# Point mutations in a minibinder against YtrA

The target is the HTH-type transcriptional repressor YtrA from Planctomycetaceae.

Target sequence: MFFQIESGSGVPIFEQICRQVKYAIAQGSFKPGDLLPSVRELAGTLAVNANTIARSYRELQREGIVISVRGTGMEITKEAKTICVKERKRLAQENLTSVLAEAQASELSESEVRTWMDREIRRLWK

Starting binder sequence: SSEARERARRQEQIIHALLVLAPSLKQALVKPERSEEYAEKAGLALKEVGLDPEQREAIRDFTRRFFSEHLGEERGRKAAEAFIRRIDEVIDQ

Here is the predicted structure of the unmutated complex.
């Protein structure tokens, strides 16, 4: 089994599915009008209750990322990529803020943090 | 723990891969004469995910189920194996 739910772990499966849909959209893997996989298609492979997948899709619809089209399925909206990219940027900024706060609490000097960050930025933005 | 973090990462990778694959599978049903082209698109996207061998087999199983469910066992098996072959070729390049 390539997908496994850990007993007592933190992130509910429906949130994991939402997160991955948003990530795929932000990366450009979906265009407006594309369909998400059916509930049945995912449930069989992920070994996840169909209601959990359906819940994930309802949350995405509530956020404006997909719409239900009768007889067709869940379609990606025109606004989806903008919404998903904005959310990913905000989450990245929040993570960076949290890491910087931890560095300060760990007694790293501002100078050390700037040096380390500059090195990492140069490595990543090549 | 480090093991729990790695399991979560692998779990997210396979969910992502299945979601990336789905549009190409749907397109191949609608225009089967362009199935190889859609498989190439899927393969390029899946290559960027960086799947391990177990995850790649899960992708193959999903593809087989998809085509079997929509085309029946014989036609579905033939379509799936052709699609999978092209995906695997692209990932391995």
């Amino acid at each position: 089994m390539f997908f496994q739910i850990e007993s007592g772990s933190g992130v509910p499966i429906f949130e994991q599915i939402c997160r991955q849909v948003k990530y795929a959209i932000a990366q450009g893997s979906f265009k407006p009008g594309d369909l998400l996989p059916s509930v049945r298609e995912l449930a069989g492979t992920l070994a996840v209750n169909a209601n959990t997948i359906a819940r994930s899709y309802r949350e995405l619809q509530r956020e404006g990322i997909v719409i239900s089209v009768r007889g067709t399925g869940m379609e990606i909206t025109k606004e989806a990529k903008t919404i998903c990219v904005k959310e990913r940027k905000r989450l990245a900024q929040e993570n960076l803020t949290s890491v910087l706060a931890e560095a300060q609490a760990s007694e790293l000097s501002e100078s050390e943090v700037r040096t380390w960050m500059d090195r990492e930025i140069r490595r990543l933005w090549k | 723990s480090s093991e729990a973090r790695e399991r979560a990462r692998r779990q997210e990778q396979i969910i992502h891969a299945l979601l990336v694959l789905a549009p190409s599978l749907k397109q191949a049903l609608v225009k089967p004469e362009r199935s190889e082209e859609y498989a190439e698109k899927a393969g390029l996207a899946l290559k960027e995910v960086g799947l391990d061998p177990e995850q790649r087999e899960a992708i193959r199983d999903f593809t087989r189920r998809f085509f079997s469910e929509h085309l029946g066992e014989e036609r579905g098996r033939k379509a799936a194996e052709a699609f999978i072959r092209r995906i695997d070729e692209v990932i391995d390049q």

All structures and effects on binding described here are computational predictions, not measurements.

## 1. R9I

R9I replaces Arg9 in the binder's first helix. The starting design cannot be placed reliably on the target, so Arg9 has no assignable contacts. Once R9I is made, the binder is predicted to grip the target more tightly, and this variant becomes the current lead. Ile9 rests against target Gln4, where a compact nonpolar side chain may settle more readily than a long, charged one.

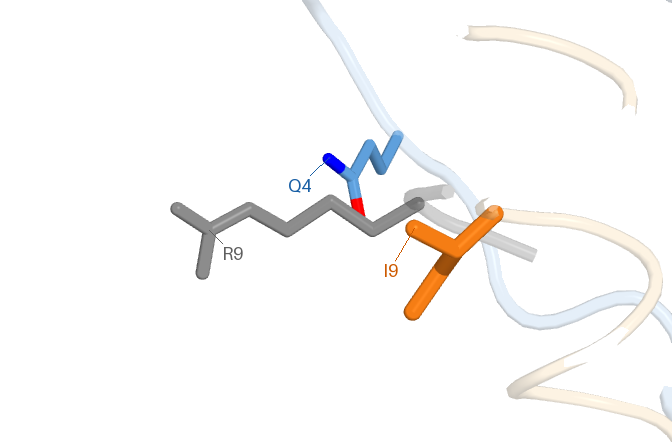
R9I beside target Gln4, with the old side chain in gray, the new one in orange and target residues in blue. These views use one predicted model apiece and draw its polar contacts as dashes; the text counts only contacts that most of the models share.

## 2. A58T

Ala58, in the binder's third helix, only grazes target Thr45. With A58T, predicted binding moves upward, and the mutation joins the current lead. Thr58 also just brushes Thr45, so the local contact does not explain the gain. A new salt bridge elsewhere, between binder Glu69 and target Arg40, may contribute.

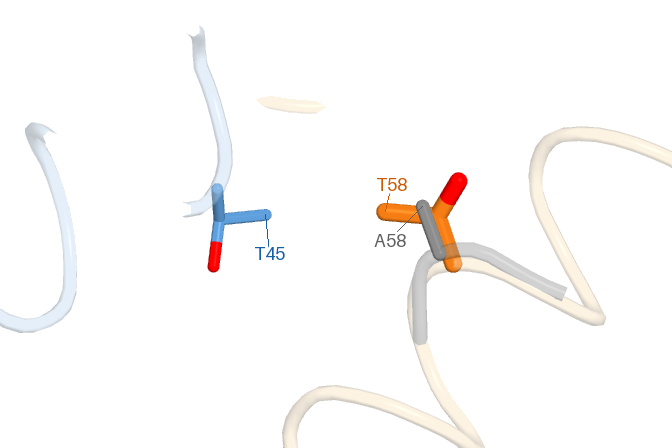
A58T beside target Thr45.

## 3. E12K

E12K reverses a charge in the first helix, where binder Glu12 lies against target Gln16 and Gln20, hydrogen-bonds to Gln20 and forms a salt bridge with Arg19. The modelled complex is likely far looser than with the current lead, and the mutation is dropped. No dependable binding arrangement remains, plausibly because lysine brings a positive charge up to target Arg19.

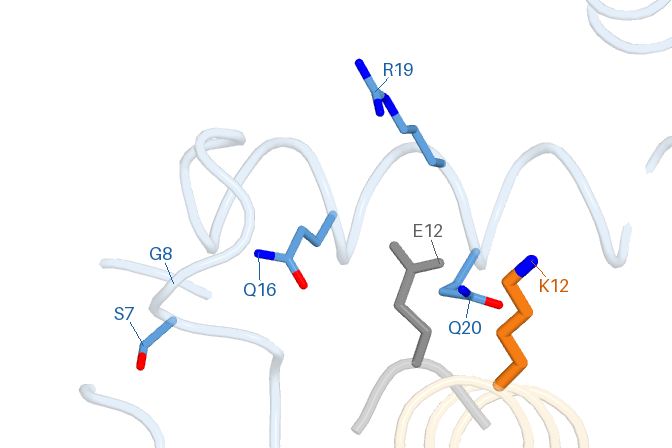
E12K with target Gln16, Arg19 and Gln20.

## 4. R5E

Binder Arg5, early in the first helix, makes only glancing contact with target Glu6. With R5E, the binder is expected to grip the target far worse, so the current lead stands. The variant has no well-defined position on the target. Repulsion between the new carboxylate and target Glu6 is a possible cause.

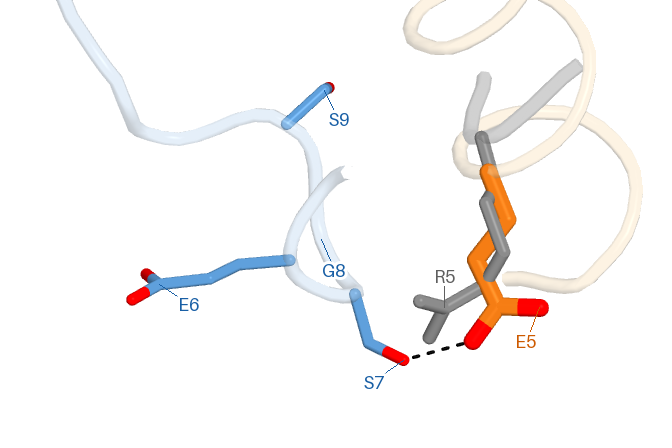
R5E near target Glu6, Ser7, Gly8 and Ser9.

## 5. L19S

Leu19, in the binder's first helix, nestles among target Gln20, Val21, Phe30 and Pro37. Once L19S is made, the predicted grip is far looser than that of the current lead, and the variant is set aside. Its placement on the target becomes uncertain. Serine is probably too small and polar to fill this largely hydrophobic site.

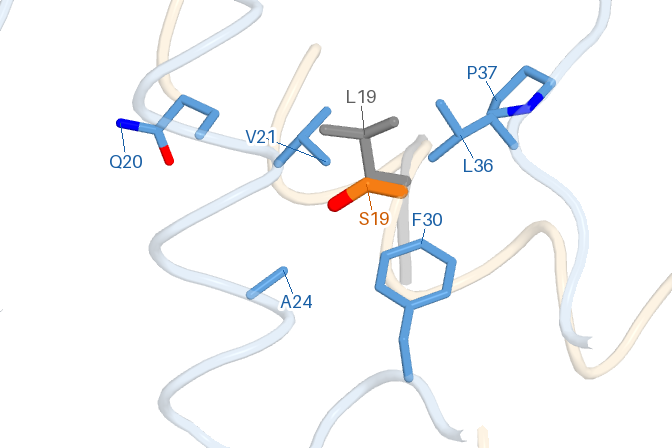
L19S laid onto the earlier design's pose, with target Gln20, Val21, Phe30 and Pro37.

## 6. K41M

Binder Lys41, in the second helix, sits close to the like charge of target Lys31. After K41M, computed binding moves sharply downward, and Lys41 is retained. The variant cannot be docked with any certainty. The contacts do not explain this, since removing a charge beside another lysine would ordinarily relieve repulsion.

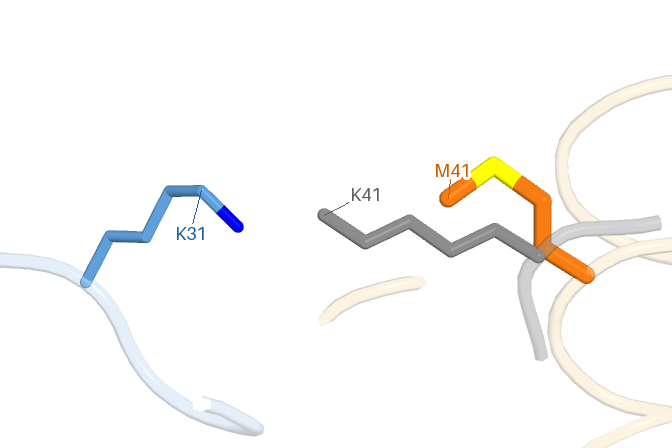
K41M beside target Lys31.

## 7. P23F

Pro23, in the binder's first helix, touches target Phe30. The complex bearing P23F is predicted to be far tighter, and this variant becomes the current lead.

Phe23 keeps the Phe30 contact and reaches target Leu36 and Pro37. The aromatic ring probably fills this hydrophobic patch more completely, and replacing proline may also steady the helix by restoring a backbone hydrogen-bond donor. The binder shifts on the target as well. Its Gln11 leaves target Ile13 for Ile5 and Glu6, hydrogen-bonding to the Glu6 backbone, while its Glu12 loses both the contact with target Gln16 and the salt bridge with Arg19.

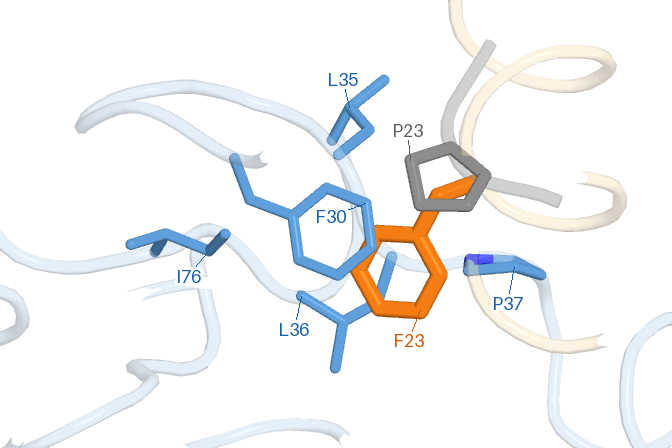
P23F with target Phe30, Leu36 and Pro37, the old binder laid onto the new pose.

## 8. K26F

Binder Lys26, in the first helix, runs along target Leu35, Leu36 and Pro37 and forms a salt bridge with Glu41. With K26F, the binder is predicted to grip the target worse, and the current lead is unchanged. Phe26 touches the same residues but cannot pair with the charge of Glu41. That loss is the likely cost, and a new salt bridge between binder Glu37 and target Lys31 apparently does not offset it.

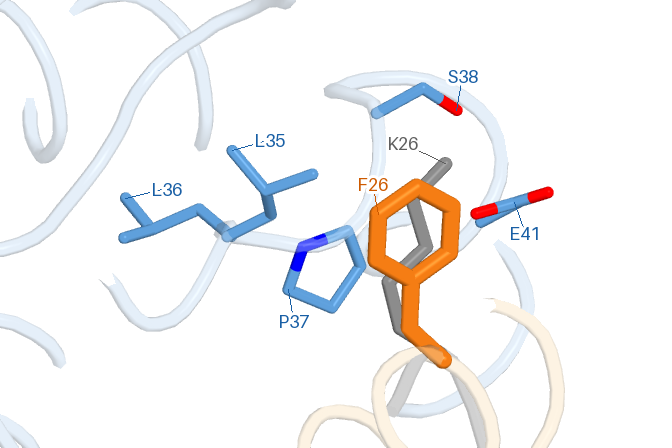
K26F with target Leu35, Leu36, Pro37 and Glu41.

## 9. I14M

Ile14, in the binder's first helix, leans on target Phe3. Once I14M is made, the binder is expected to hold the target about as tightly as the current lead does, and Ile14 stays. Met14 reaches target Phe2 as well as Phe3, while binder Leu51 and Gln55 lose touch with Phe3. The packing seems to be redistributed without net benefit.

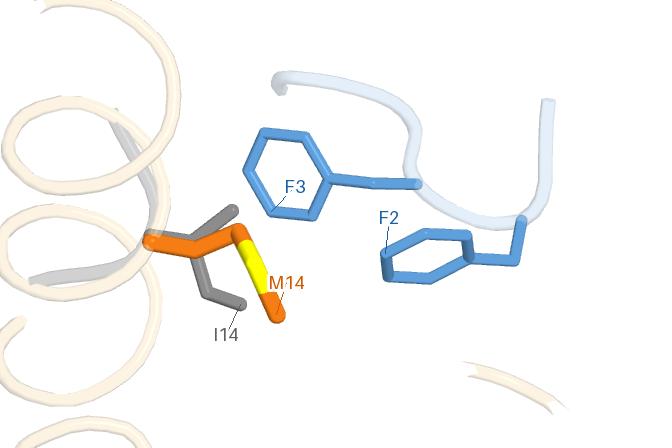
I14M with target Phe2 and Phe3.

## 10. R5L

In the current lead, binder Arg5 has no persistent contact with the target. After R5L, modelled binding moves neither up nor down to any clear degree, and the mutation is not adopted. Leu5 is likewise free of lasting contacts. Arginine thus appears dispensable, which suggests that R5E suffered from its added negative charge, although it was tested before the binder shifted.

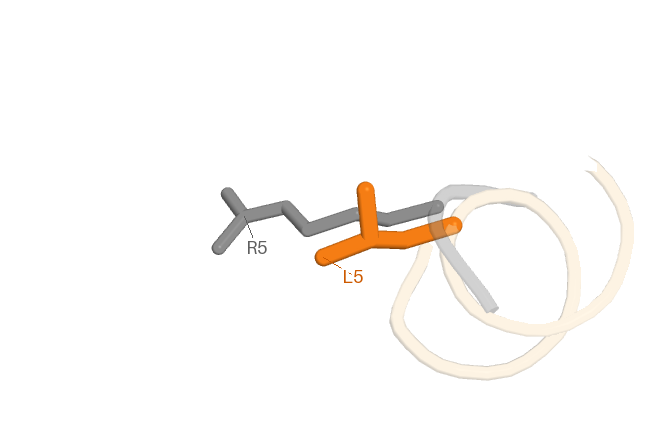
R5L, with no target residue close enough to be drawn.

## 11. F23K

Binder Phe23 covers target Phe30, Leu36 and Pro37. The complex bearing F23K is predicted to be far looser than with the current lead, so Phe23 remains. The variant no longer adopts a reliable pose. Lysine would press a charge into a nonpolar patch, and the results for proline, phenylalanine and lysine together point to a need for hydrophobic bulk here.

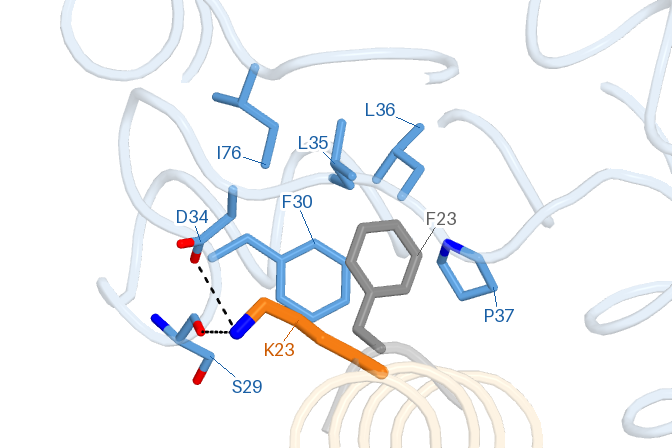
F23K with target Phe30, Leu36 and Pro37.

## 12. E12Q

Since the shift, binder Glu12 only skims target Gln20. With E12Q, the computed grip is about the same, and the current lead is kept. Gln12 hydrogen-bonds to target Gln16 and Gln20, but such bonds may gain little over bonds to water. The negative charge seems unnecessary in this pose, whereas a positive one was poorly tolerated in the earlier lead.

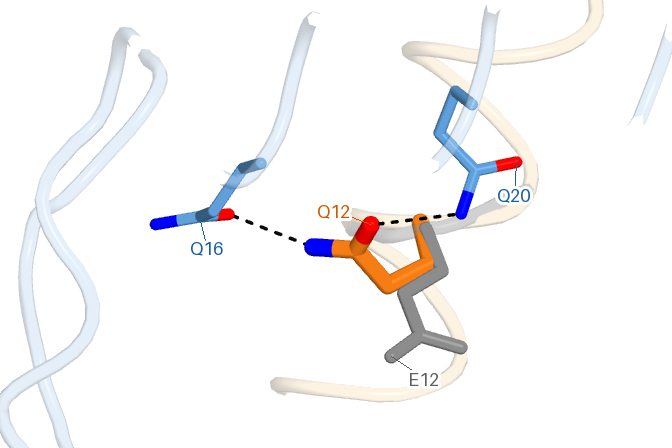
E12Q with target Gln16 and Gln20.

## 13. T58A

T58A restores the starting residue at binder position 58, where threonine now rests on target Phe2. The binder is predicted to grip the target about as tightly as the current lead does, and Thr58 is left in place. Ala58 still touches Phe2. The earlier advantage of threonine may have been specific to the pose that preceded P23F.

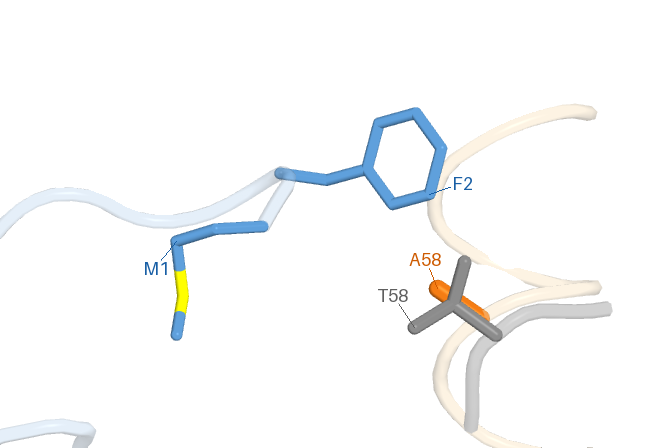
T58A with target Met1 and Phe2.

## 14. F62D

Phe62, in the binder's third helix, lies against target Met1, Gly44 and Thr45. After F62D, predicted binding stays roughly level, and the mutation is not carried forward. Asp62 makes no stable contact with the target. Losing the ring at so little cost suggests that its contacts are peripheral.

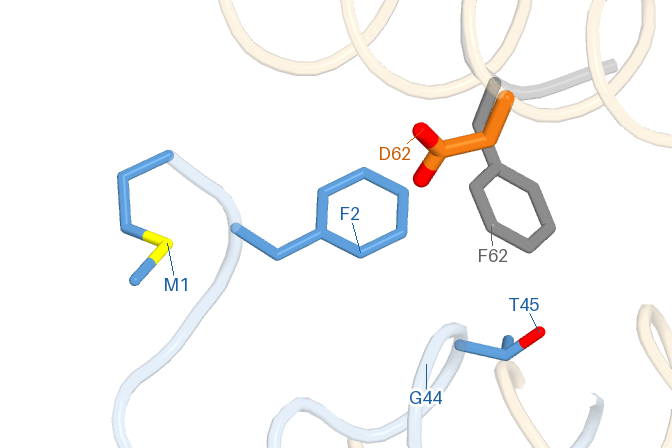
F62D with target Met1, Gly44 and Thr45.

## 15. T58W

T58W puts a large aromatic side chain in place of binder Thr58, which contacts target Phe2. The modelled complex is likely no different in strength, and the current lead stands. Trp58 spreads over target Met1, Phe2 and Phe3. Alanine, threonine and tryptophan all perform alike in this pose, perhaps because the target's N-terminus is flexible enough to accommodate each.

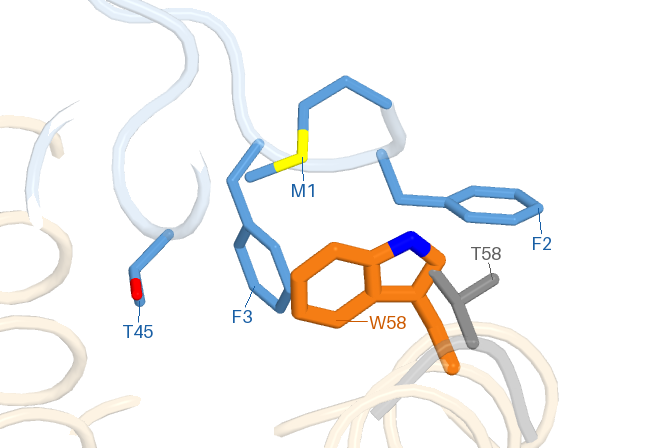
T58W with target Met1, Phe2 and Phe3.

## 16. I14L

I14L swaps binder Ile14, which touches target Phe3, for its isomer. The binder is expected to grip the target about as well as before, and the mutation is not kept. Leu14 preserves the Phe3 contact. Together with I14M, this suggests that a medium-sized hydrophobic side chain suffices, whatever its branching.

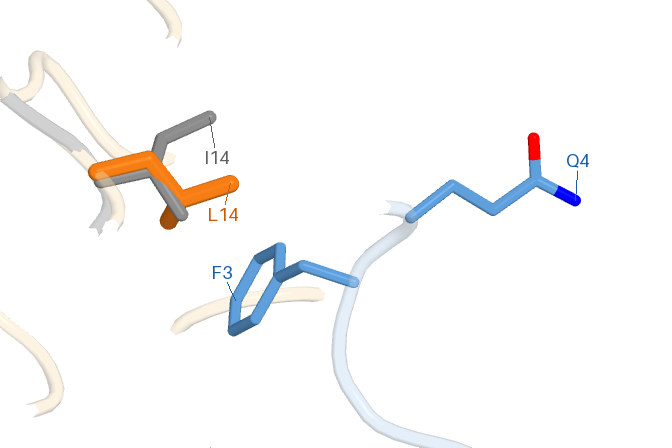
I14L with target Phe3 and Gln4.

## The best design and what the target favors

The best design carries R9I+P23F+A58T. It has a well-defined modelled interface and is predicted to bind far better than the starting design.

Final binder sequence: SSEARERAIRQEQIIHALLVLAFSLKQALVKPERSEEYAEKAGLALKEVGLDPEQRETIRDFTRRFFSEHLGEERGRKAAEAFIRRIDEVIDQ

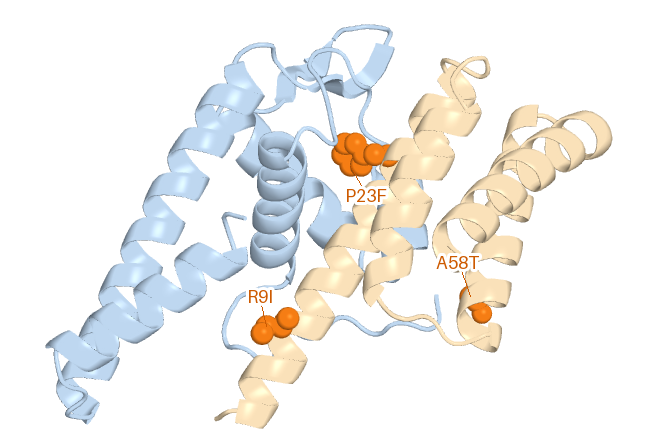
The final complex, with the target in pale blue, the binder in pale orange and the side chains that differ from the start as orange spheres.

The predictions favor an interface carried by hydrophobic residues of the binder's first helix. Position 23 calls for a bulky nonpolar side chain, with phenylalanine covering target Phe30, Leu36 and Pro37. Position 19 favors leucine over serine, and in the final pose it sits against target Gln20, Val21 and Leu42. Nearby, binder Lys26 supplies both an aliphatic stem for target Leu35 to Pro37 and a positive charge for Glu41.

Binder Lys41 is also worth keeping. It hydrogen-bonds to the backbone of target Ser29 in the final pose, though whether this accounts for its earlier importance is uncertain. Isoleucine is favored over arginine at binder position 9, despite having no steady contact in the final complex.

The side facing the target's N-terminus is more permissive. Binder position 14 accepts isoleucine, leucine or methionine, position 58 accepts small or large residues, and position 62 tolerates aspartate. Extra contact with target Met1 to Phe3 brings no clear predicted gain.

The predictions argue against a small polar residue at binder position 19, lysine at 23, and trading the lysine at 26 or 41 for a hydrophobic residue. On the evidence of the earlier pose, they also disfavor like charges near the target's own: glutamate at binder position 5 by target Glu6, and lysine at binder position 12 by target Arg19.